Researcher: The target is a bacterial homing endonuclease LAGLIDADG domain-containing protein.

Target sequence: MTLGSFVRKRKYLFWSTKNYDGLSKEAVVEGILNYGDMNDVRELISLLGIQVVAKIFHEQTNRPRINYRPEVKNYFQLYFQKYA

Starting nanobody, numbered sequentially along the chain: EVQLVESGGGLVQPGGSLTLSCAASGFTSGLKPAAWYRQAPGKKRELVAGINDDGDAGYMDSVKGRFTISRDNAKNSVYLQMNSLRAEDTAVYYCATPYDPSSSSSSGYDNLLWGQGTLVTVSS

Backbone model:
């Protein structure tokens, strides 16, 4: 499964783009962790690996401006601390 | 200044239908792209449906076949047709569009312009 095909199965989560194959791993991680369900998260982790997803998440949340909802940020900080 | 105004919410019985509208002011090009979110009491806001710049629409699994998102560029408006409504569809519905569409994460938490919401209650 390619990243683009993963995205196309979940187009509603990526409604702001017309180029699904052009989305970066970083954009896909942000969208899935914010608005995906836990099955979407598990499939993303299966596709990219938990270390890659965790690294991207930590870089995205280690900024002055963060594009994660506060409760989502808190949840995945604990999640990756436990499992990554 | 850009503002989004949702309308069309109300009380309906299970199996009923509603059409939600979202009108944008201050845009000349309309709502491109746009999405509908909903938030039930005590729950997280969830993405329901989206329509991209090309008009390609997508839906969360629980609403597929029941809800249809559409856009009228001449009226700077986006609509959500909701059919076969269920009690679990009860929520405040919000429309959203990217405030800065040049952002690499235009659907990110800080990049969305939101309306005030319109309440949909599905109850017998």
């Amino acid at each position: 499964m390619t990243l683009g095909s993963f995205v196309r199965k979940r187009k509603y989560l990526f409604w702001s783009t017309k180029n699904y194959d052009g989305l970066s791993k970083e954009a896909v991680v942000e969208g899935i962790l914010n608005y995906g369900d836990m099955n979407d998260v598990r499939e993303l982790i299966s596709l990219l690996g938990i270390q890659v997803v965790a690294k991207i998440f930590h870089e995205q949340t280690n900024r002055p401006r963060i594009n994660y909802r506060p409760e989502v940020k808190n949840y995945f900080q604990l999640y990756f601390q436990k499992y990554a | 200044e850009v503002q989004l105004v949702e309308s069309g919410g109300g009380l309906v019985q299970p199996g009923g239908s509603l059409t939600l509208s979202c009108a944008a002011s201050g845009f000349t090009s309309g709502l491109k792209p746009a999405a509908w979110y909903r938030q039930a009491p005590g729950k997280k806001r969830e993405l329901v449906a989206g329509i991209n710049d090309d008009g390609d629409a997508g839906y969360m699994d629980s609403v597929k076949g029941r809800f249809t998102i559409s856009r009228d560029n001449a009226k700077n408006s986006v609509y959500l047709q909701m059919n076969s409504l269920r009690a679990e569809d009860t929520a405040v519905y919000y429309c959203a569009t990217p405030y800065d569409p040049s952002s690499s994460s235009s659907s990110g938490y800080d990049n969305l312009l939101w309306g005030q919401g319109t309440l949909v209650t599905v109850s017998s």

Modeller: All structures and binding effects here are computed estimates, untested by experiment.

Researcher: The binder's CDR1 residue P33 rests on target W15 and S16. In CDR3, S105 hydrogen-bonds to target E30, S107 touches W15, and Y109 lies along N67, Y68 and R69. Does P33S+S105Q+S107T+Y109E leave binding unchanged?

Modeller: No, predicted binding goes up, and this becomes the working design. Q105 reaches the target backbone at G22 and S24, E109 bonds to target Y35, and binder S106 takes over bonding to target E30. These polar links may help, though no edit is isolated.

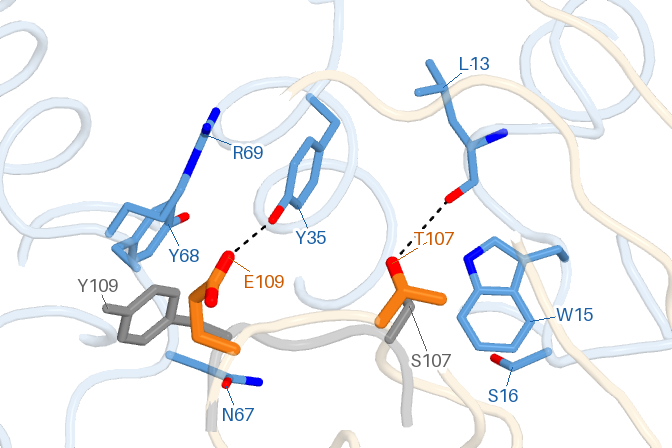
Y109E and S107T near target W15, Y35 and R69, with old side chains gray, new ones orange and target residues blue. In every panel, a dashed line is a polar contact in that particular model; the text goes by what most predictions agree on, which may be fewer bonds.

Researcher: Binder G58 grazes target Y12, T97 grazes W15, T107 rests on W15, and G108's backbone bonds to E30. What would you anticipate from G58R+T97P+T107K+G108N?

Modeller: A steep predicted decline, with no reliable pose. Long cationic side chains or the rigid proline may disturb the fit.

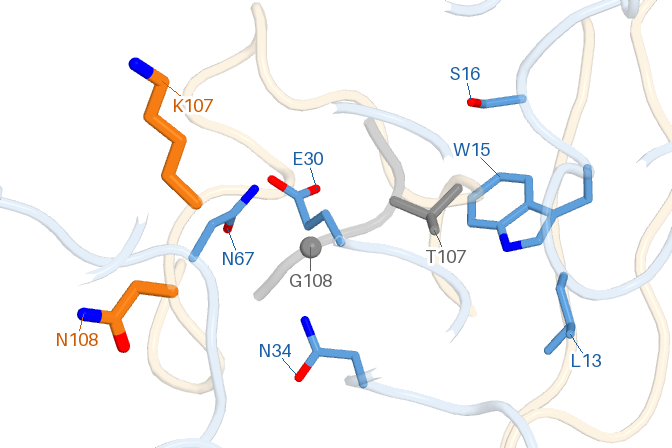
T107K and G108N overlaid on the working design's pose, near target W15 and E30.

Researcher: Binder G50 and G58 brush target Y12, E109 bonds to Y35, and N111 skims E30 and N67. Is G50Y+G58P+E109D+N111I expected to enhance or reduce affinity?

Modeller: It is expected to reduce it greatly. No convincing complex forms, perhaps because the CDR2 glycine positions offer little room.

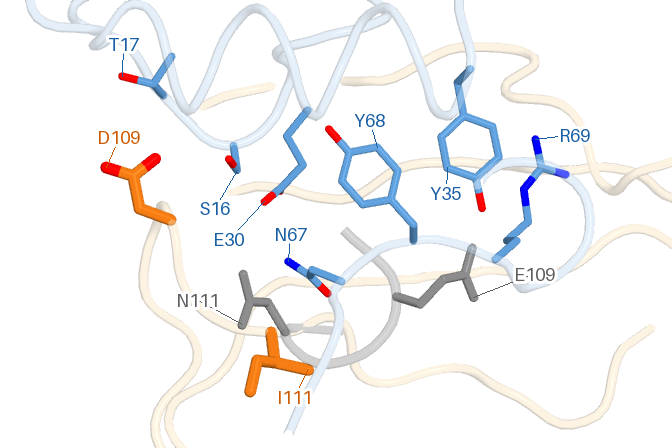
E109D and N111I overlaid on the working design's pose, near target Y35 and N67.

Researcher: Binder Y99 and P101 lack lasting contacts, Q105 holds the target backbone, and N111 is peripheral. Would Y99K+P101S+Q105G+N111G make the complex more or less stable?

Modeller: About equally stable in the prediction, so it isn't kept. Glycine gives up Q105's hydrogen bonds, suggesting they are dispensable or compensated here.

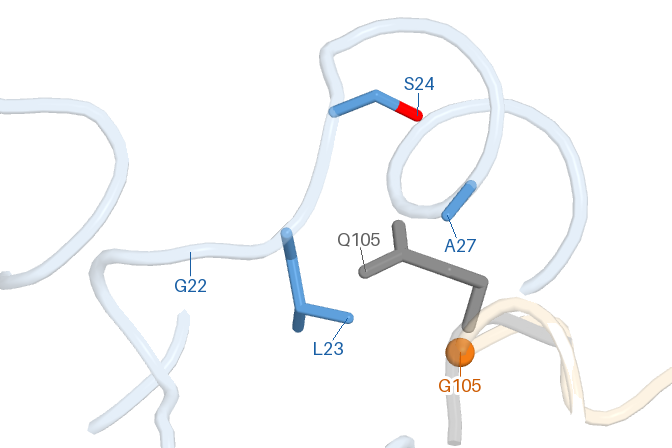
Q105G beside target G22, L23 and S24.

Researcher: Binder S33 and T107 touch target W15, D53 pairs with K18, and S103 has no steady partner. Is S33G+D53E+S103W+T107I tighter or looser than the working design?

Modeller: Looser, as modelled. E53 keeps the salt bridge and I107 still meets target W15, but G33 hardly reaches it. That lost packing may contribute.

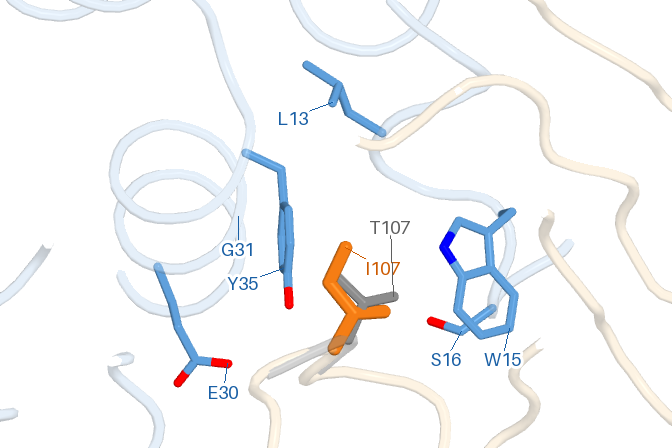
T107I beside target W15 and E30.

Researcher: Binder D53 and G108 bond to target K18 and E30 respectively, while Y99 and N111 make little or no contact. Does D53E+Y99K+G108S+N111G leave binding unchanged?

Modeller: Yes, predicted binding is about the same, and the working design stays. S108 settles against target N67, perhaps offsetting the lost bonds to K18 and E30.

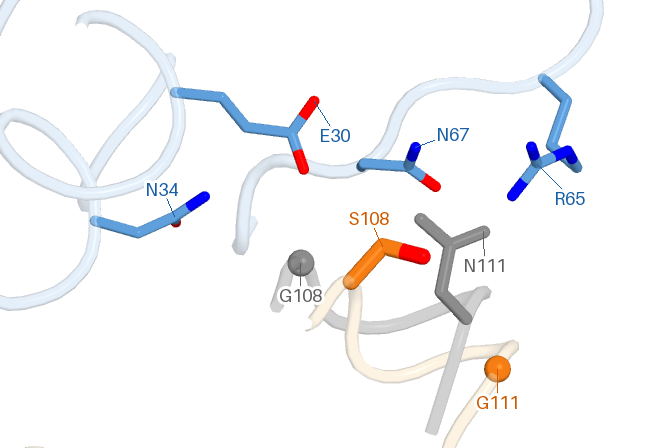
G108S and N111G near target E30 and N67.

Researcher: Binder A35 and L112 touch target W15, D56 bonds to K11 and Y20, and G58 grazes Y12. What would you expect from A35V+D56I+G58Y+L112W?

Modeller: A large predicted decline, without a dependable pose. Extra bulk may crowd target W15, and isoleucine cannot replace aspartate's salt bridge.

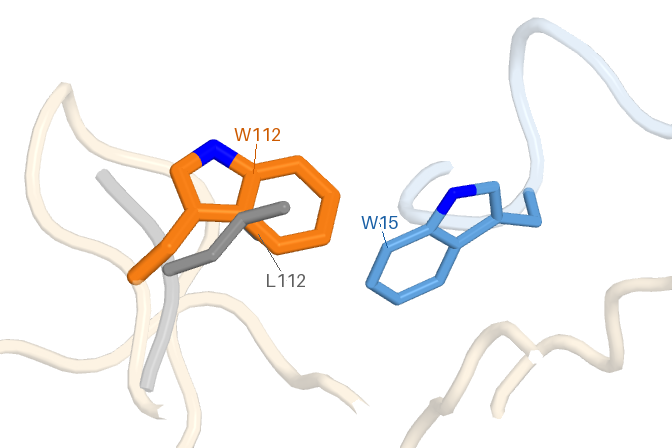
L112W overlaid on the working design's pose, beside target W15.

Researcher: Binder S33 touches target W15 and S16. In CDR2, N52 bonds to target T17 and Y20, D54 touches K18, and D56 pairs with K11. Should S33M+N52Y+D54Y+D56E enhance or reduce affinity?

Modeller: Expected affinity falls sharply, and the binder finds no clear placement. Tyrosines may be too bulky for a patch served by short polar side chains.

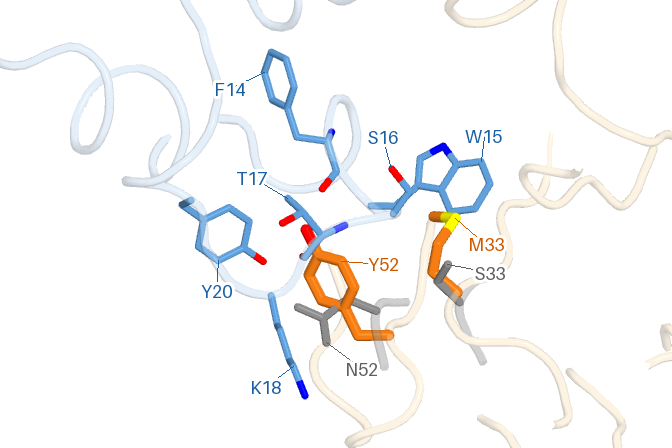
N52Y and S33M overlaid on the working design's pose, near target W15, T17 and Y20.

Researcher: Binder K32 has no steady contact, Q105 bonds to target G22 and S24, D110's backbone bonds to N67, and N111 grazes it. Would K32G+Q105T+D110L+N111G stabilize or destabilize the complex?

Modeller: It is predicted to be much less stable. With no trustworthy pose, contacts cannot explain why.

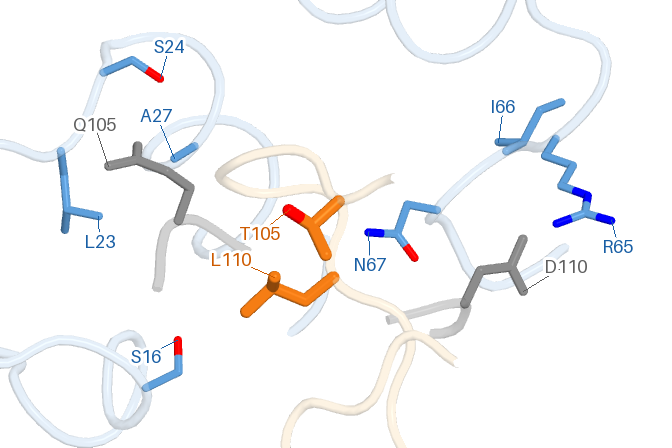
D110L and Q105T overlaid on the working design's pose, near target S24 and N67.

Researcher: Binder A34 and T97 skim target W15, N52 bonds to T17 and Y20, and G108 to E30. Does A34F+N52D+T97L+G108T bind more tightly or loosely?

Modeller: More loosely, by prediction. T108 touches target A27 and E30, and D52 gains a salt bridge to K18, but binder positions 52 and 56 both stop bonding to target Y20. The charge pair may not repay the broken network.

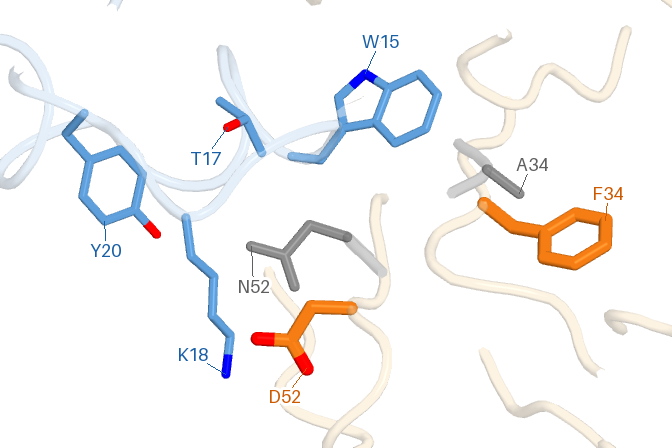
N52D and A34F near target W15, K18 and Y20.

Researcher: Binder Q105 holds target G22 and S24, T107 touches W15, G108 bonds to E30, and N111 brushes it. Does Q105T+T107I+G108S+N111Y leave binding unchanged?

Modeller: No, predicted binding drops substantially. I107 shifts to target L13, F14 and G31, while T105 and S108 lack the earlier hydrogen bonds, suggesting a poorly reseated CDR3.

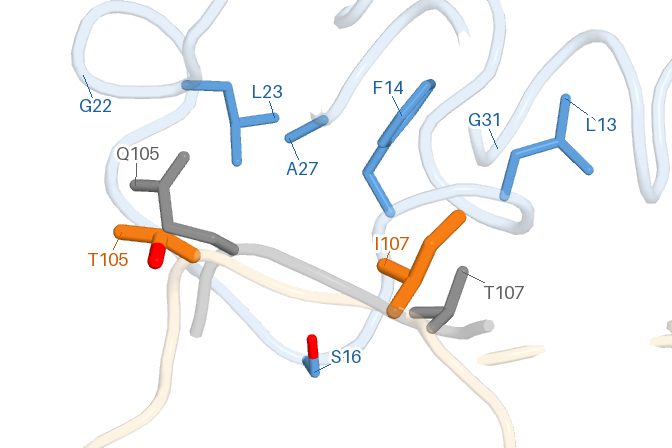
T107I and Q105T near target L13, F14 and L23.

Researcher: What do you anticipate from S29F+Q105G+G108S+N111G? Binder S29 has no steady partner, while the others meet target G22, S24 and E30.

Modeller: A large predicted decline. F29, G105 and S108 all lack lasting target contact, so this stretch of CDR3 seems to let go.

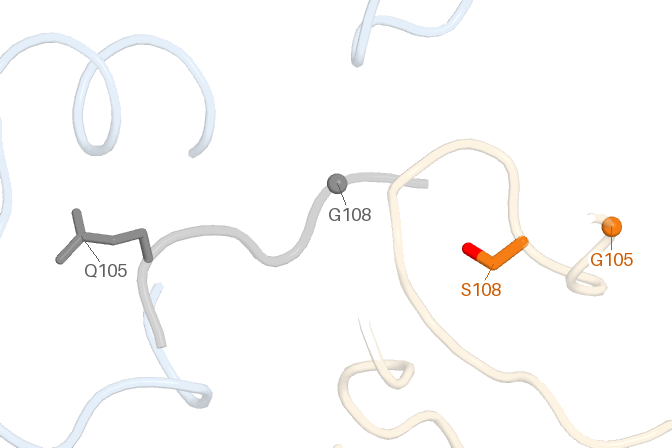
Q105G and G108S, with the working design overlaid on the new pose and no target residue close enough to draw.

Researcher: Binder A96 grazes target W15, T107 and L112 rest on it, and D110 bonds to N67. Is A96V+T107W+D110Y+L112Y likely to enhance or reduce affinity?

Modeller: It is expected to reduce it. W107 leaves target W15 for F14, L23, A27 and G31, and Y110 trades N67 for R65. Broader packing apparently fails to replace the original fit.

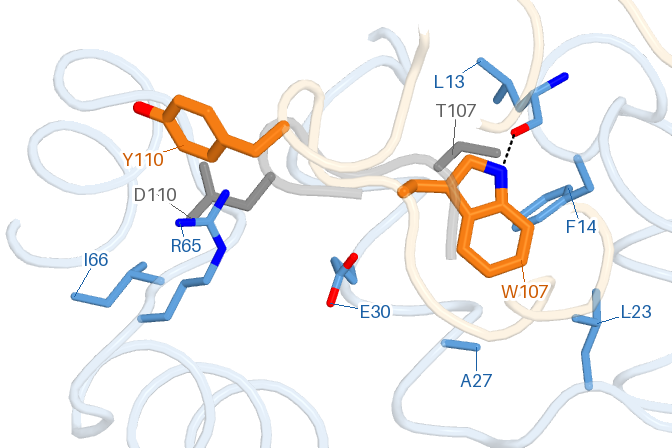
T107W and D110Y near target F14, L23 and R65.

Researcher: Binder D53 pairs with target K18, Q105 bonds to G22 and S24, and G108 and N111 adjoin E30. Would D53E+Q105G+G108S+N111G make the complex more or less stable?

Modeller: Far less stable, as computed. E53 keeps the salt bridge, but the edited CDR3 positions disengage. Q105G and G108S are each tolerated in variants lacking the other, so combining them may be harmful, although those variants also carry Y99K.

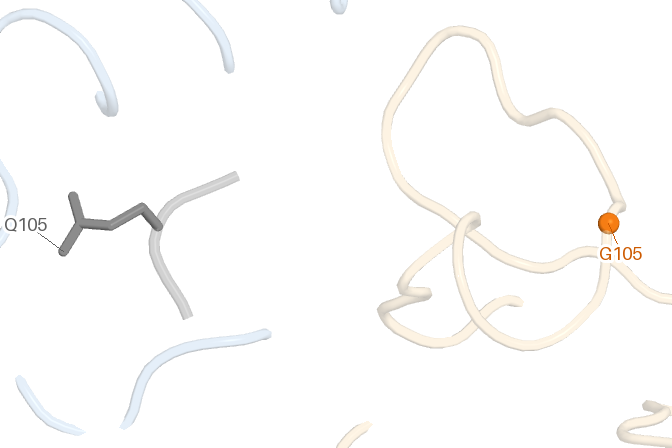
Q105G, with the working design overlaid on the new pose and no target residue within drawing range.

Researcher: Binder D56 bonds to target K11 and Y20, S104 to S16, S106 to E30 and N67, and E109 to Y35. Is D56P+S104N+S106G+E109D tighter or looser?

Modeller: Looser, the prediction says. N104 bonds to target T17, N19 and G22, and D109 keeps Y35, but the bonds lost with P56 and G106 probably outweigh the gains.

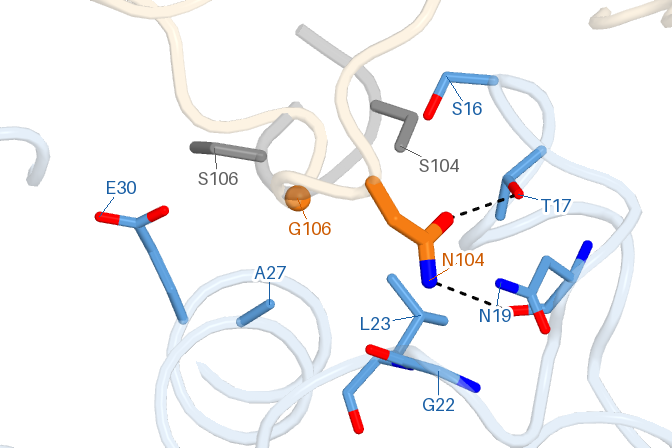
S104N and S106G near target T17, N19 and E30.

Researcher: Binder G50 skims target Y12 and W15, D53 pairs with K18, S104 touches T17, and L112 rests on W15. What outcome do you foresee for G50A+D53G+S104D+L112T?

Modeller: A severe predicted decline, with no credible pose. Crowding at binder position 50, a missing charge and a smaller side chain at 112 could each contribute.

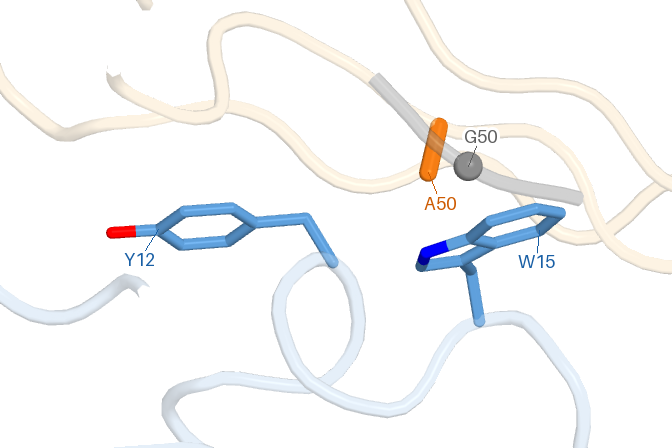
G50A beside target Y12 and W15.

Researcher: Binder D53 pairs with target K18, Y99 and S103 lack steady contacts, and N111 grazes E30 and N67. Is D53E+Y99K+S103W+N111L expected to enhance or reduce affinity?

Modeller: It is expected to enhance it greatly, and this becomes the working design. E53 retains the salt bridge, while W103 and L111 only brush target S16 and N67. Binder Q105 gains another bond to target S24 and touches A27, though G108 loses its bond to E30. CDR3 may sit better, but the contacts don't explain so large a gain.

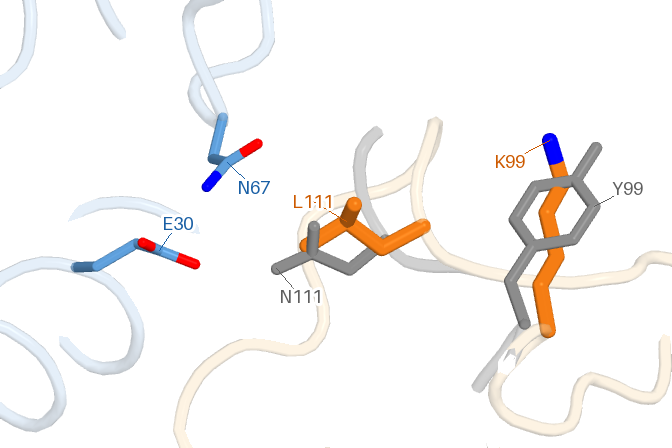
N111L and Y99K, with target E30 and N67.

Researcher: Which design is best overall?

Modeller: The one carrying P33S+D53E+Y99K+S103W+S105Q+S107T+Y109E+N111L. It is predicted to bind far better than the start, with moderate confidence in its interface.

Its sequence: EVQLVESGGGLVQPGGSLTLSCAASGFTSGLKSAAWYRQAPGKKRELVAGINEDGDAGYMDSVKGRFTISRDNAKNSVYLQMNSLRAEDTAVYYCATPKDPSWSQSTGEDLLLWGQGTLVTVSS

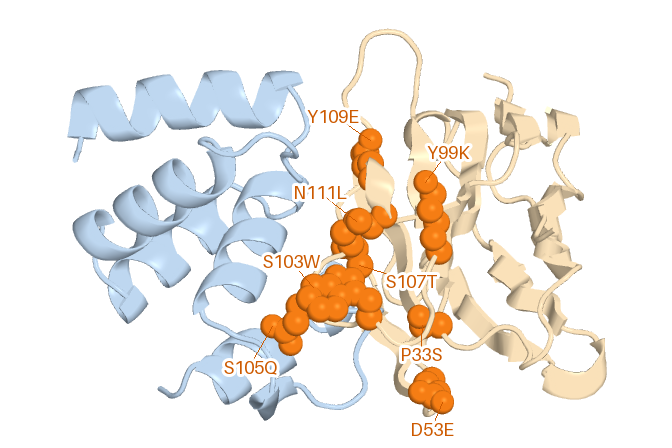
The final complex, with the target pale blue, the binder pale orange and side chains changed from the start as orange spheres.

Researcher: What does this target want from a binder?

Modeller: The predictions favor surrounding target W15 with small or aliphatic side chains at binder S33, A35, P98, T107 and L112. From the binder framework, Y37 hydrogen-bonds to that tryptophan, while hydrophobic L47 and M60 cover target Y12.

In CDR2 they favor N52 bonding to target T17 and Y20, an acid at 53 facing K18, and D56 linking K11 and Y20. In CDR3 they favor polar reach: Q105 to target G22 and S24, S106 to E30 and N67, and E109 to Y35. Binder K99, W103 and L111 belong to the best combination without individual credit.

They disfavor variants that add bulk around target W15, replace binder G50 or G58, disrupt the N52 and D56 network, or change Q105 and G108 together. Because edits come in groups, each of these preferences is an inference.